# Questions for an antibody at the helices of an ArnR1-like domain

Target Phe18 is a broad aromatic side chain on a helix, with little about it that a polar partner can satisfy. Around it lie charged neighbours, among them target Glu7, Arg11, Glu14 and Glu15, and near the end of the chain sit target His71 and Phe72. What should an antibody place against such a mixed surface?

The target is the ArnR1-like winged helix-turn-helix domain-containing protein from the TACK group. The binder is an antibody Fv, with heavy-chain residues marked H: and light-chain residues marked L:. Numbers simply run along each chain shown. Structures and outcomes alike are computed, not measured: each mutation's effect is inferred from how a structure-prediction model scores the interface.

Target sequence: MSNEFDEREYRLLEELMFSYNATSERNAVPKDSLISKISKLEFFKEKGYIMELSDGRIFLTPKGMQALLAHFS

Starting design: VH: QVHLEESGGGLVKPGGSLRLSCVASGFTFSKDAMSWIRQAPGKGLEWLSYIDKDGDTTSNADSMKGRFTISRDNARSSLYLQVHSLRVEDTAVYYCARLKKIYLTDSNLISHWGQGTLVTVSS VL: QSALTQPPSASGTPGQRVTISCSGSSSNIGGNGVHWYQQLPGTAPKLLIYSGFVRASGVPDRFSGSRSGTSASLAISGLRSEDEADYYCAAQESGTNETVFGTGTKVTVL

Modelled complex:
């Protein structure tokens, strides 16, 4: 398993995808609307999985979506 | 490529016992919970049993209580279902199922199924 | 003990859209979402759609799913003969490790 995440990492990606379909700038969501911990946000931004807009909203990139969905493949 | 292969089915008389096996490959077996699911001929899917990744927590459907015992051997990448006191209505294809946790809801998704092994209970 | 409710059958001609409903409760679909499995004749079930709307790898985009509250729907657009199969919805029962399956829908292509 070359791309294993801990529990907190999965929840954030899952929340963006499954709760908000936050997979584009149009669907980006405010960080404070999320129930998941965001302590790993900078890690996901560095990996290119999450993008943060200038207004502070975040969304799951295509690379992040592919990484999450590979977990279920 | 994820693969689950069940075996151990066959013809058995009412009151008999069987031990079903499932050998996993293509993933780290010890990191995933597993379930057994069955399907009687021409009928729907029925969840039977669950085991967590370490074998510490198990659950059985109420209708199976006391007759079915799920276990696993992580060193052999193998899942087992011991079935006792078999009845004609236990005639079914028995499926091994790999579970992936959805952490947002603390729930399980069946990501992969084996091909099934047929158990026929008949006099 | 409980099952998610599906119509027993659905049918269409090639190219048509077929929908399959799935009805559950707050303790399963409502809390944990819903997944869909395709069972082609003589084969094991295979994951089709998960978490309401996400297609599994290799599933064509003519399959789509939606969920509202405690109910879900699977749609097959551009119906093809290879779509003839049994379709099951599923959800975990809250507070347990049980997977609750729908009653199944046989899709026939006329």
């Amino acid at each position: 398993m070359s791309n294993e995440f801990d529990e907190r990492e999965y929840r954030l990606l899952e929340e963006l995808m499954f709760s908000y379909n936050a997979t584009s700038e149009r669907n980006a969501v405010p960080k404070d609307s999320l129930i998941s911990k965001i302590s790993k946000l900078e890690f996901f931004k560095e990996k290119g999985y999450i993008m943060e807009l200038s207004d502070g909203r975040i969304f799951l990139t295509p690379k992040g979506m592919q990484a999450l969905l590979a977990h279920f493949s | 490529q994820v693969h689950l292969e069940e075996s151990g089915g066959g013809l058995v008389k009412p009151g008999g016992s069987l031990r079903l096996s499932c050998v996993a490959s293509g993933f780290t077996f010890s990191k995933d919970a597993m379930s057994w699911i069955r399907q009687a001929p021409g009928k729907g899917l029925e969840w039977l049993s669950y085991i967590d990744k370490d074998g510490d927590t198990t659950s059985n459907a109420d209708s199976m209580k006391g007759r079915f015992t799920i276990s696993r051997d992580n060193a052999r990448s193998s899942l087992y279902l011991q079935v006792h006191s078999l009845r004609v209505e236990d005639t079914a294809v028995y499926y091994c199922a790999r579970l992936k946790k959805i952490y947002l809801t603390d729930s399980n998704l069946i990501s992969h199924w084996g091909q099934g092994t047929l158990v026929t209970v008949s006099s | 003990q409980s099952a998610l409710t599906q119509p027993p059958s659905a049918s269409g001609t090639p190219g048509q859209r077929v929908t399959i409903s799935c009805s559950g409760s707050s303790s399963n679909i409502g809390g944990n979402g819903v997944h869909w499995y395709q069972q082609l004749p003589g084969t094991a079930p295979k994951l089709l759609i998960y978490s309401g709307f996400v297609r599994a790898s290799g599933v064509p985009d003519r399959f789509s799913g939606s969920r509202s509250g405690t109910s879900a729907s699977l749609a097959i657009s551009g119906l093809r003969s290879e779509d003839e199969a049994d379709y099951y919805c599923a959800a975990q029962e809250s507070g347990t490790n049980e997977t609750v399956f729908g009653t199944g829908t046989k899709v026939t292509v006329l």

At the start, the third heavy-chain loop (CDR-H3) covers much of the site, and the light chain approaches target Phe18 from around its second loop (CDR-L2). Each mutant is compared with the best design so far.

## 1. H:tyrosine 103 to leucine, L:tyrosine 50 to valine

What happens when two aromatic residues, one in CDR-H3 and one in the light-chain framework beside CDR-L2, both become aliphatic?

Prediction: the predicted effect is neutral, and the starting design stays in place. H:Tyr103 rests against target Glu7 and Arg11; H:Leu103 instead meets Arg8, Tyr10, Arg11 and Glu14. Its backbone hydrogen bonds to Arg11 and Glu14 persist. L:Tyr50 touches target Phe18, Leu69 and Phe72, whereas L:Val50 keeps only Phe18. Perhaps the wider contact at one position offsets the smaller side chain at the other.

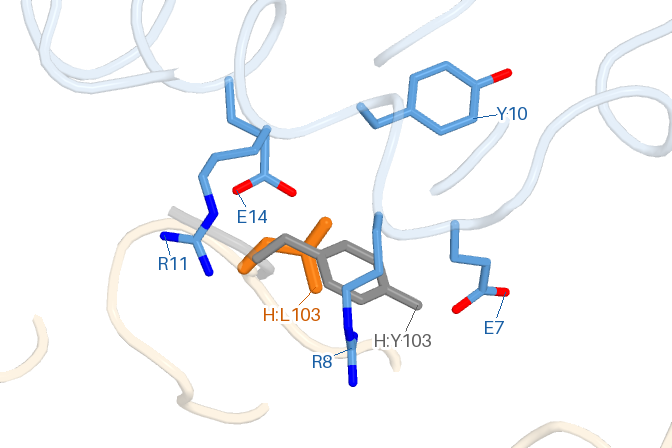
Close-up of H:tyrosine 103 to leucine, with the old side chain gray, the new one orange, and target Glu7, Arg8, Tyr10, Arg11 and Glu14 blue. Throughout, dashed lines are the polar contacts of just the one model drawn; the text follows the consensus of the predictions, so the two can differ.

## 2. H:arginine 98 to asparagine, H:tyrosine 103 to phenylalanine

Can CDR-H3 give up a positive charge at its beginning and a hydroxyl further along?

Prediction: the predicted effect is positive, so both mutations are carried forward. H:Arg98 only grazes target Ser73, and H:Asn98 has no lasting contact at all. H:Phe103 stays against Glu7, exchanges Arg11 for Tyr10, and keeps its backbone bonds to Arg11 and Glu14. Elsewhere, the backbone of H:Lys101 gains a hydrogen bond to target His71, L:Phe53 reaches Met17, and H:Lys100 leaves His71. These modest changes do not clearly explain the gain, nor which mutation brings it.

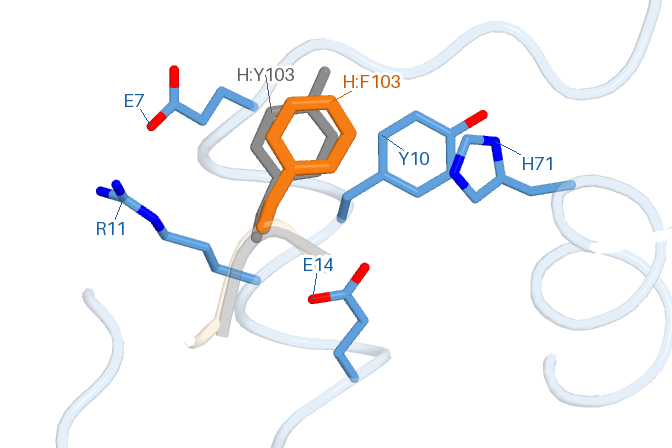
Close-up of H:tyrosine 103 to phenylalanine, with target Glu7, Tyr10, Arg11, Glu14 and His71.

## 3. H:lysine 100 to asparagine, L:phenylalanine 53 to histidine

Does the interface accept a shorter, neutral residue in CDR-H3 together with a more polar ring in CDR-L2?

Prediction: strongly negative is the predicted effect, and neither mutation is kept. In the best design so far, H:Lys100 lies against target Phe72, while L:Phe53 covers Met17, Phe18 and Asn21. The mutant's placement is too uncertain for its contacts to be read. One inference is that asparagine lacks both the reach and the positive charge of lysine, but the pair cannot be separated here.

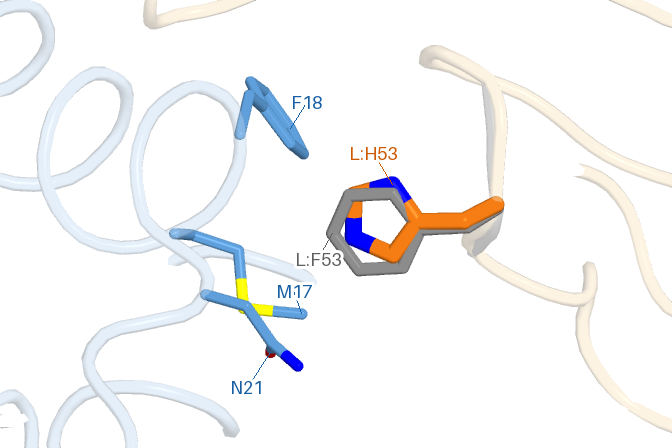
Close-up of L:phenylalanine 53 to histidine, the mutant laid onto the earlier design's pose, with target Met17, Phe18 and Asn21.

## 4. H:phenylalanine 103 to tyrosine, L:tyrosine 50 to isoleucine

What if the hydroxyl returns to H:103 while L:50 becomes aliphatic?

Prediction: the predicted effect is positive, and this mutant becomes the best design so far, with H:Asn98 retained. H:Tyr103 holds the same contacts as H:Phe103: Glu7 and Tyr10 through packing, Arg11 and Glu14 through its backbone. L:Ile50 keeps target Phe18 and Phe72 but gives up Leu69. H:Lys100 returns to His71 and H:His112 meets Ser73, while L:Phe53 loses Met17. A compact hydrophobic side chain plausibly suits the two phenylalanines, though the mutations arrive together.

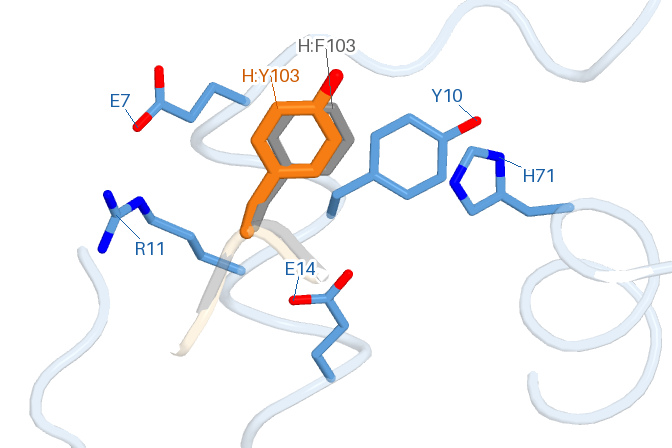
Close-up of H:phenylalanine 103 to tyrosine, with target Glu7, Tyr10, Arg11, Glu14 and His71.

## 5. H:tyrosine 103 to tryptophan, L:serine 51 to arginine

Would a larger aromatic in CDR-H3 and a long, charged residue in CDR-L2 add useful contact?

Prediction: the mutant has a negative predicted effect and is set aside. H:Trp103 does gain a side-chain hydrogen bond to the backbone of target Glu7, and it touches Arg8 and Arg11 in place of Tyr10. L:Arg51 stays against Phe18, as serine does. Yet H:Lys100 and H:Lys101 lose their links to His71, and H:Ile102 loses Phe18. The bulk of tryptophan may disturb its neighbours, though arginine could contribute.

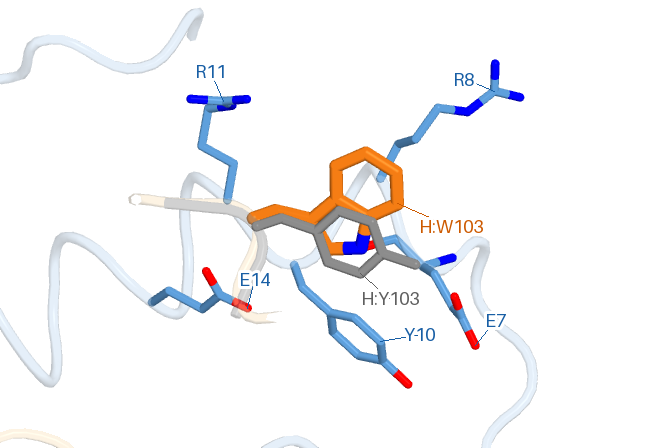
Close-up of H:tyrosine 103 to tryptophan, with target Glu7, Arg8, Tyr10, Arg11 and Glu14.

## 6. L:isoleucine 50 to tyrosine, L:phenylalanine 53 to leucine

Can the light chain take back its original tyrosine if L:53 in CDR-L2 gives up its ring?

Prediction: here the predicted effect is strongly negative, so both residues revert. L:Tyr50 regains target Leu69 alongside Phe18 and Phe72. L:Leu53, however, merely skims Met17, Phe18 and Asn21, where phenylalanine sits firmly on the last two. H:Lys100 also loses His71. Leucine's smaller, non-aromatic side chain probably covers this patch less well, but the tyrosine shares the trial.

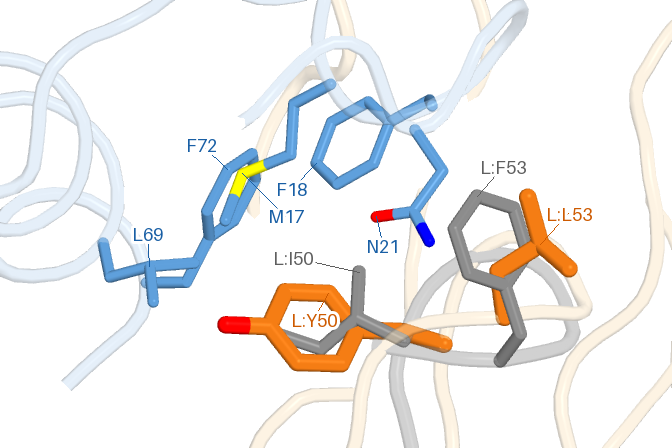
Close-up of L:isoleucine 50 to tyrosine and L:phenylalanine 53 to leucine, with target Met17, Phe18, Asn21, Leu69 and Phe72.

## 7. H:lysine 101 to leucine, L:phenylalanine 53 to leucine

Does H:101, in the middle of CDR-H3, need its lysine when L:53 is again leucine?

Prediction: a strongly negative effect is predicted, and the best design so far is unchanged. The backbone hydrogen bond from H:101 to target His71 disappears, leaving H:Leu101 with glancing contact to Glu14, His71 and Phe72. L:Leu53 has only a weak touch on Phe18. H:Tyr103 gains a hydrogen bond to Glu7 and contacts with Arg8 and Arg11, but H:Lys100 loses His71 and H:Ile102 loses Phe18. Since leucine also has a backbone able to bond, the loss suggests that the loop has shifted.

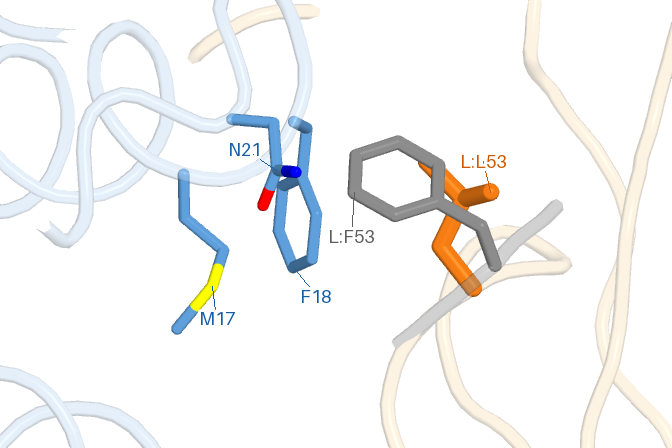
Close-up of L:phenylalanine 53 to leucine, with target Met17, Phe18 and Asn21.

## 8. H:leucine 104 to isoleucine, L:phenylalanine 53 to serine

How much does the shape of an aliphatic residue matter in CDR-H3, when L:53 also becomes small and polar?

Prediction: the predicted effect is negative, and the mutations are dropped. H:Ile104 keeps its backbone bond to target Glu14 and its contacts with Glu14 and Glu15, even adding Arg11 and Ile35. L:Ser53 keeps no lasting contact. H:Lys101 loses its bond to His71, and H:Tyr103 trades Tyr10 for Arg8 and Arg11. Serine is probably too small to replace the phenylalanine, although the isoleucine cannot be cleared.

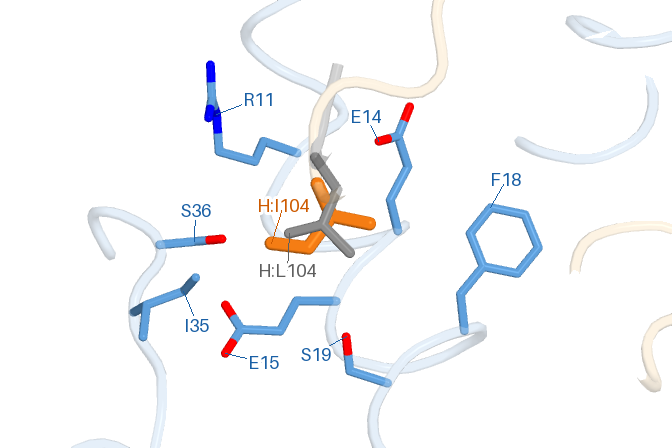
Close-up of H:leucine 104 to isoleucine, with target Arg11, Glu14, Glu15, Phe18, Ser19, Ile35 and Ser36.

## 9. H:isoleucine 102 to glycine, L:phenylalanine 53 to leucine

What remains if a CDR-H3 residue loses its side chain entirely and L:53 becomes leucine?

Prediction: strongly negative again, with nothing carried forward. H:Ile102 normally sits against target Phe18 and Phe72, and L:Phe53 against Phe18 and Asn21. The mutant's pose is not trustworthy enough to list new contacts. Glycine can offer no hydrophobic side chain to the two phenylalanines, which is a likely part of the loss.

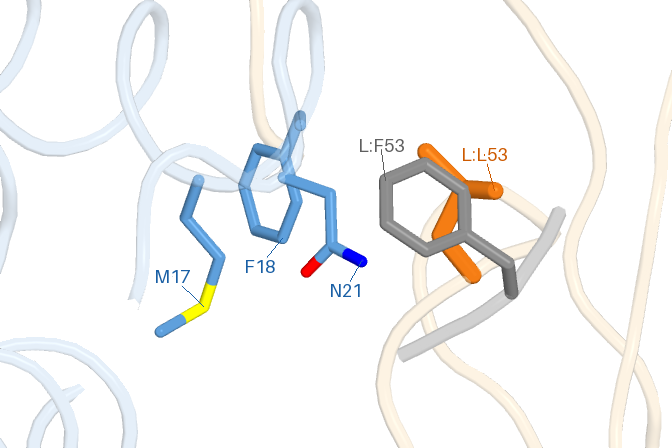
Close-up of L:phenylalanine 53 to leucine, the mutant laid onto the earlier design's pose, with target Met17, Phe18 and Asn21.

## 10. H:leucine 104 to glutamate, L:serine 51 to lysine

Can each chain accept a charge, negative in CDR-H3 and positive in CDR-L2?

Prediction: the predicted effect is strongly negative, and both charges are rejected. H:Leu104 lies against target Glu14 and Glu15 and bonds to Glu14 through its backbone; L:Ser51 touches Phe18. No reliable contacts can be read for the mutant. Repulsion between the new glutamate and the target's two glutamates is a reasonable inference, with the lysine's share unknown.

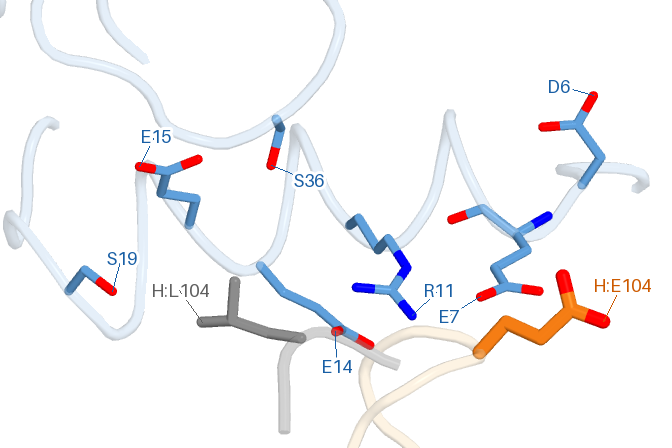
Close-up of H:leucine 104 to glutamate, the mutant laid onto the earlier design's pose, with target Asp6, Glu7, Arg11, Glu14, Glu15, Ser19 and Ser36.

## 11. H:isoleucine 102 to phenylalanine, H:histidine 112 to phenylalanine

If target Phe18 is aromatic, does more aromatic surface in CDR-H3 help?

Prediction: the effect is predicted to be negative, so isoleucine and histidine remain. H:Phe102 keeps target Phe18 and Phe72 and adds Glu14, while H:Phe112 still meets Ser73 as histidine does. The recorded loss is L:Ile50's contact with Phe72. Larger rings may crowd that neighbour, but the contacts explain the result only in part.

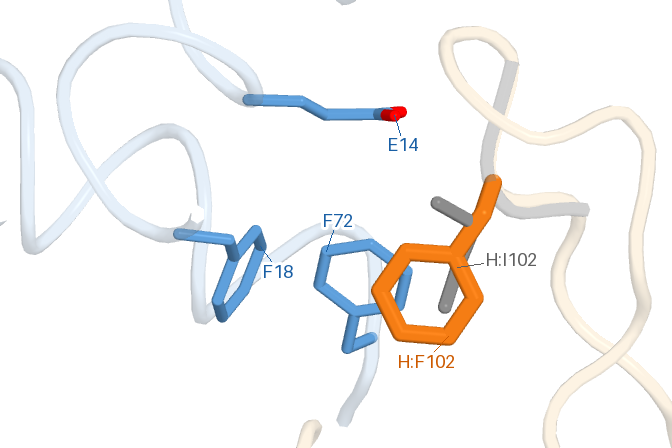
Close-up of H:isoleucine 102 to phenylalanine, with target Glu14, Phe18 and Phe72.

## 12. L:serine 51 to aspartate, L:phenylalanine 53 to threonine

What do a negative charge and a small polar residue do, side by side in CDR-L2?

Prediction: a strongly negative effect is predicted, and the loop keeps its earlier residues. L:Asp51 still touches target Phe18, but L:Thr53 holds nothing lasting where phenylalanine covers Phe18 and Asn21. H:Ile102 also loses Phe18, while H:Tyr103 gains Arg11. Threonine probably has too little surface to stand in for the ring; the aspartate may add to the cost.

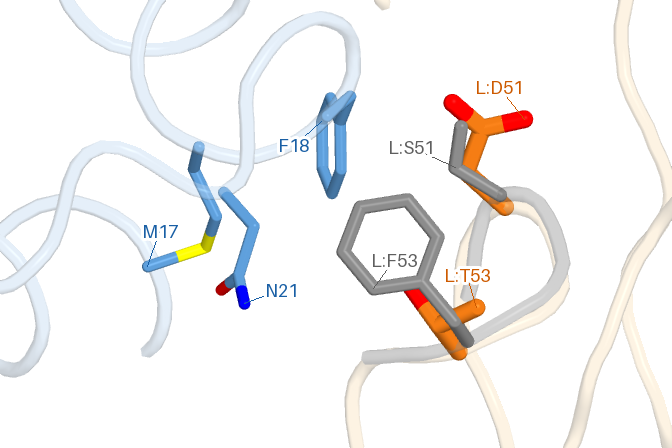
Close-up of L:phenylalanine 53 to threonine and L:serine 51 to aspartate, with target Met17, Phe18 and Asn21.

## 13. H:serine 111 to proline, L:arginine 55 to leucine

Can CDR-H3 exchange a hydroxyl for a rigid ring while CDR-L2 loses a charge?

Prediction: the predicted effect is negative, and neither mutation stays. The side chain of H:Ser111 bonds to the backbone of target Phe72; H:Pro111 only brushes that residue. L:55 has slight contact with Leu69 before and after. H:Tyr103 gains a hydrogen bond to Glu7, but H:Lys100 loses His71. Proline has no hydroxyl to maintain the serine's bond, though how much that matters is uncertain.

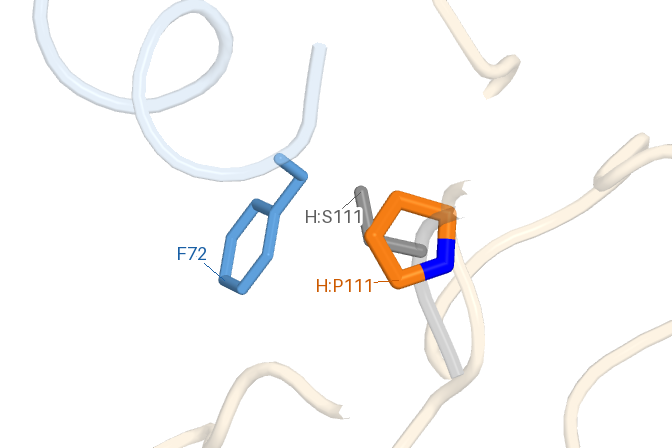
Close-up of H:serine 111 to proline, with target Phe72.

## 14. H:lysine 100 to isoleucine, H:leucine 109 to tyrosine

Would a hydrophobic residue at H:100 and an aromatic one at H:109, both in CDR-H3, suit target Phe72 better?

Prediction: strongly negative, and the best design so far stands. H:Lys100 rests on target His71 and Phe72, and H:Leu109 on Phe72. The mutant yields no dependable contacts. Isoleucine lacks lysine's positive charge, a possible reason, but the bulkier tyrosine is equally suspect.

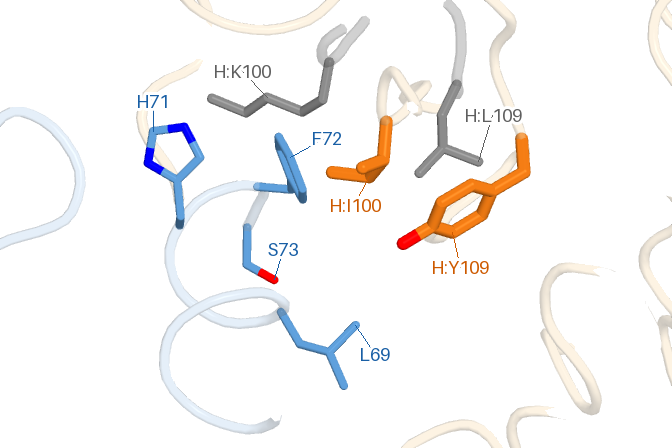
Close-up of H:lysine 100 to isoleucine and H:leucine 109 to tyrosine, with target Leu69, His71, Phe72 and Ser73.

## 15. H:leucine 109 to isoleucine, L:phenylalanine 53 to histidine

What if H:109 changes only its aliphatic shape, and L:53 is tried once more as histidine?

Prediction: the predicted effect is positive, and both mutations are carried forward. H:Ile109 stays against target Phe72. L:His53 gives up Phe18 but keeps Asn21, and its side chain gains a hydrogen bond to the backbone of Met17. H:Ser111 now packs against Phe72 instead of bonding to its backbone. The new polar bond may repay the lost contact with Phe18, although isoleucine's share is not isolated.

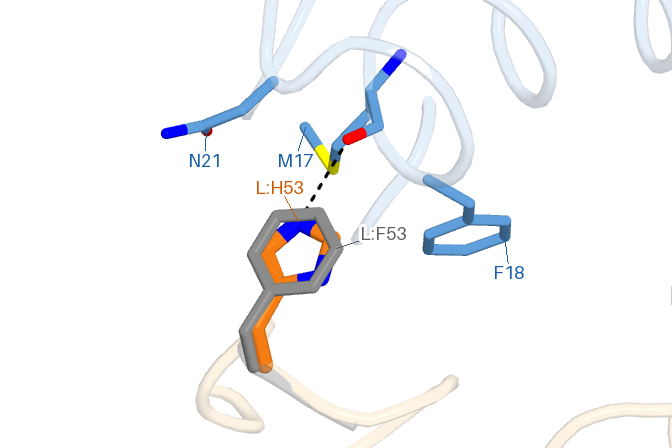
Close-up of L:phenylalanine 53 to histidine, with target Met17, Phe18 and Asn21.

## 16. H:lysine 100 to leucine, H:isoleucine 102 to arginine

Can a positive charge move two places along CDR-H3?

Prediction: the predicted effect is strongly negative, so the charge stays at H:100. There, lysine touches target His71 and Phe72, while H:Ile102 covers Phe18 and Phe72. The mutant's contacts cannot be read with confidence. Placing charged arginine against two phenylalanines is probably unfavourable, but the loss of lysine may matter as well.

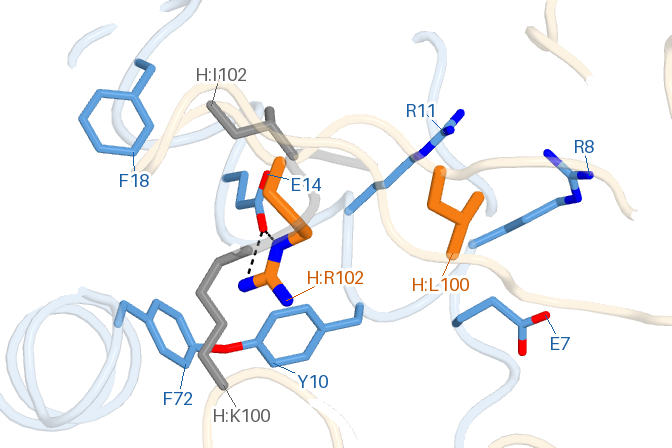
Close-up of H:isoleucine 102 to arginine and H:lysine 100 to leucine, with target Glu7, Arg8, Tyr10, Arg11, Glu14, Phe18 and Phe72.

## 17. H:lysine 100 to arginine, L:glutamate 98 to alanine

Does it matter which positive residue occupies H:100, if CDR-L3 also loses a negative charge?

Prediction: the predicted effect is neutral, and the best design so far is retained. H:Arg100 keeps target His71 and Phe72 and adds a side-chain hydrogen bond to the backbone of His71. H:Ser111 returns to bonding with the backbone of Phe72 rather than packing there. Neither residue at L:98 has lasting contact with the target. Preserved charge at H:100 fits the unchanged outcome.

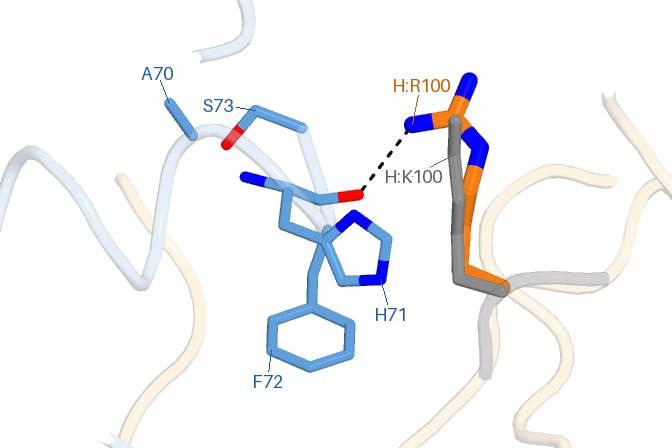
Close-up of H:lysine 100 to arginine, with target Ala70, His71, Phe72 and Ser73.

## The best design overall

The best design is the mutant from trial 15. It differs from the start by H:Asn98, H:Ile109, L:Ile50 and L:His53, and the combined predicted effect is strongly positive.

Final design: VH: QVHLEESGGGLVKPGGSLRLSCVASGFTFSKDAMSWIRQAPGKGLEWLSYIDKDGDTTSNADSMKGRFTISRDNARSSLYLQVHSLRVEDTAVYYCANLKKIYLTDSNIISHWGQGTLVTVSS VL: QSALTQPPSASGTPGQRVTISCSGSSSNIGGNGVHWYQQLPGTAPKLLIISGHVRASGVPDRFSGSRSGTSASLAISGLRSEDEADYYCAAQESGTNETVFGTGTKVTVL

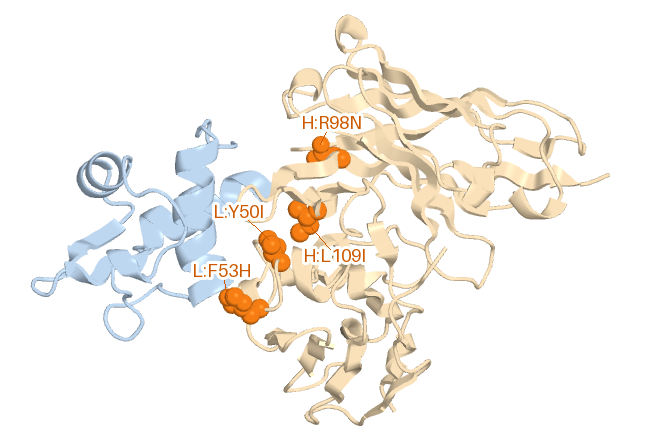
The whole final complex, with the target pale blue, the binder pale orange, and the side chains that differ from the start shown as orange spheres.

## What this target wants from a binder

The predictions favor a hydrophobic centre with polar and charged contacts around it. For target Phe18 and Phe72, they favor isoleucine at H:102; glycine, arginine and phenylalanine there all appear in less favorable mutants. Isoleucine also serves at L:50, and a compact aliphatic residue at H:109.

At H:100, keep a positive charge beside target His71 and Phe72. Arginine is neutral in its trial, while asparagine, isoleucine and leucine all accompany strongly negative effects. At H:104, leucine is preferred near target Glu14 and Glu15, and a negative charge is best avoided.

H:103 is more forgiving: leucine, phenylalanine and tyrosine all appear in neutral or positive mutants, tryptophan in a negative one. Its backbone bonds to target Arg11 and Glu14 survive every change.

At L:53, histidine can bond to the backbone of target Met17, but it also appears in the strongly negative third trial, so its partners matter. Leucine, serine and threonine fare poorly there. Keep serine at L:51, where arginine, lysine and aspartate all accompany losses.

Most mutations come in pairs, so these are leanings rather than rules. Whether any of these designs really binds is unknown.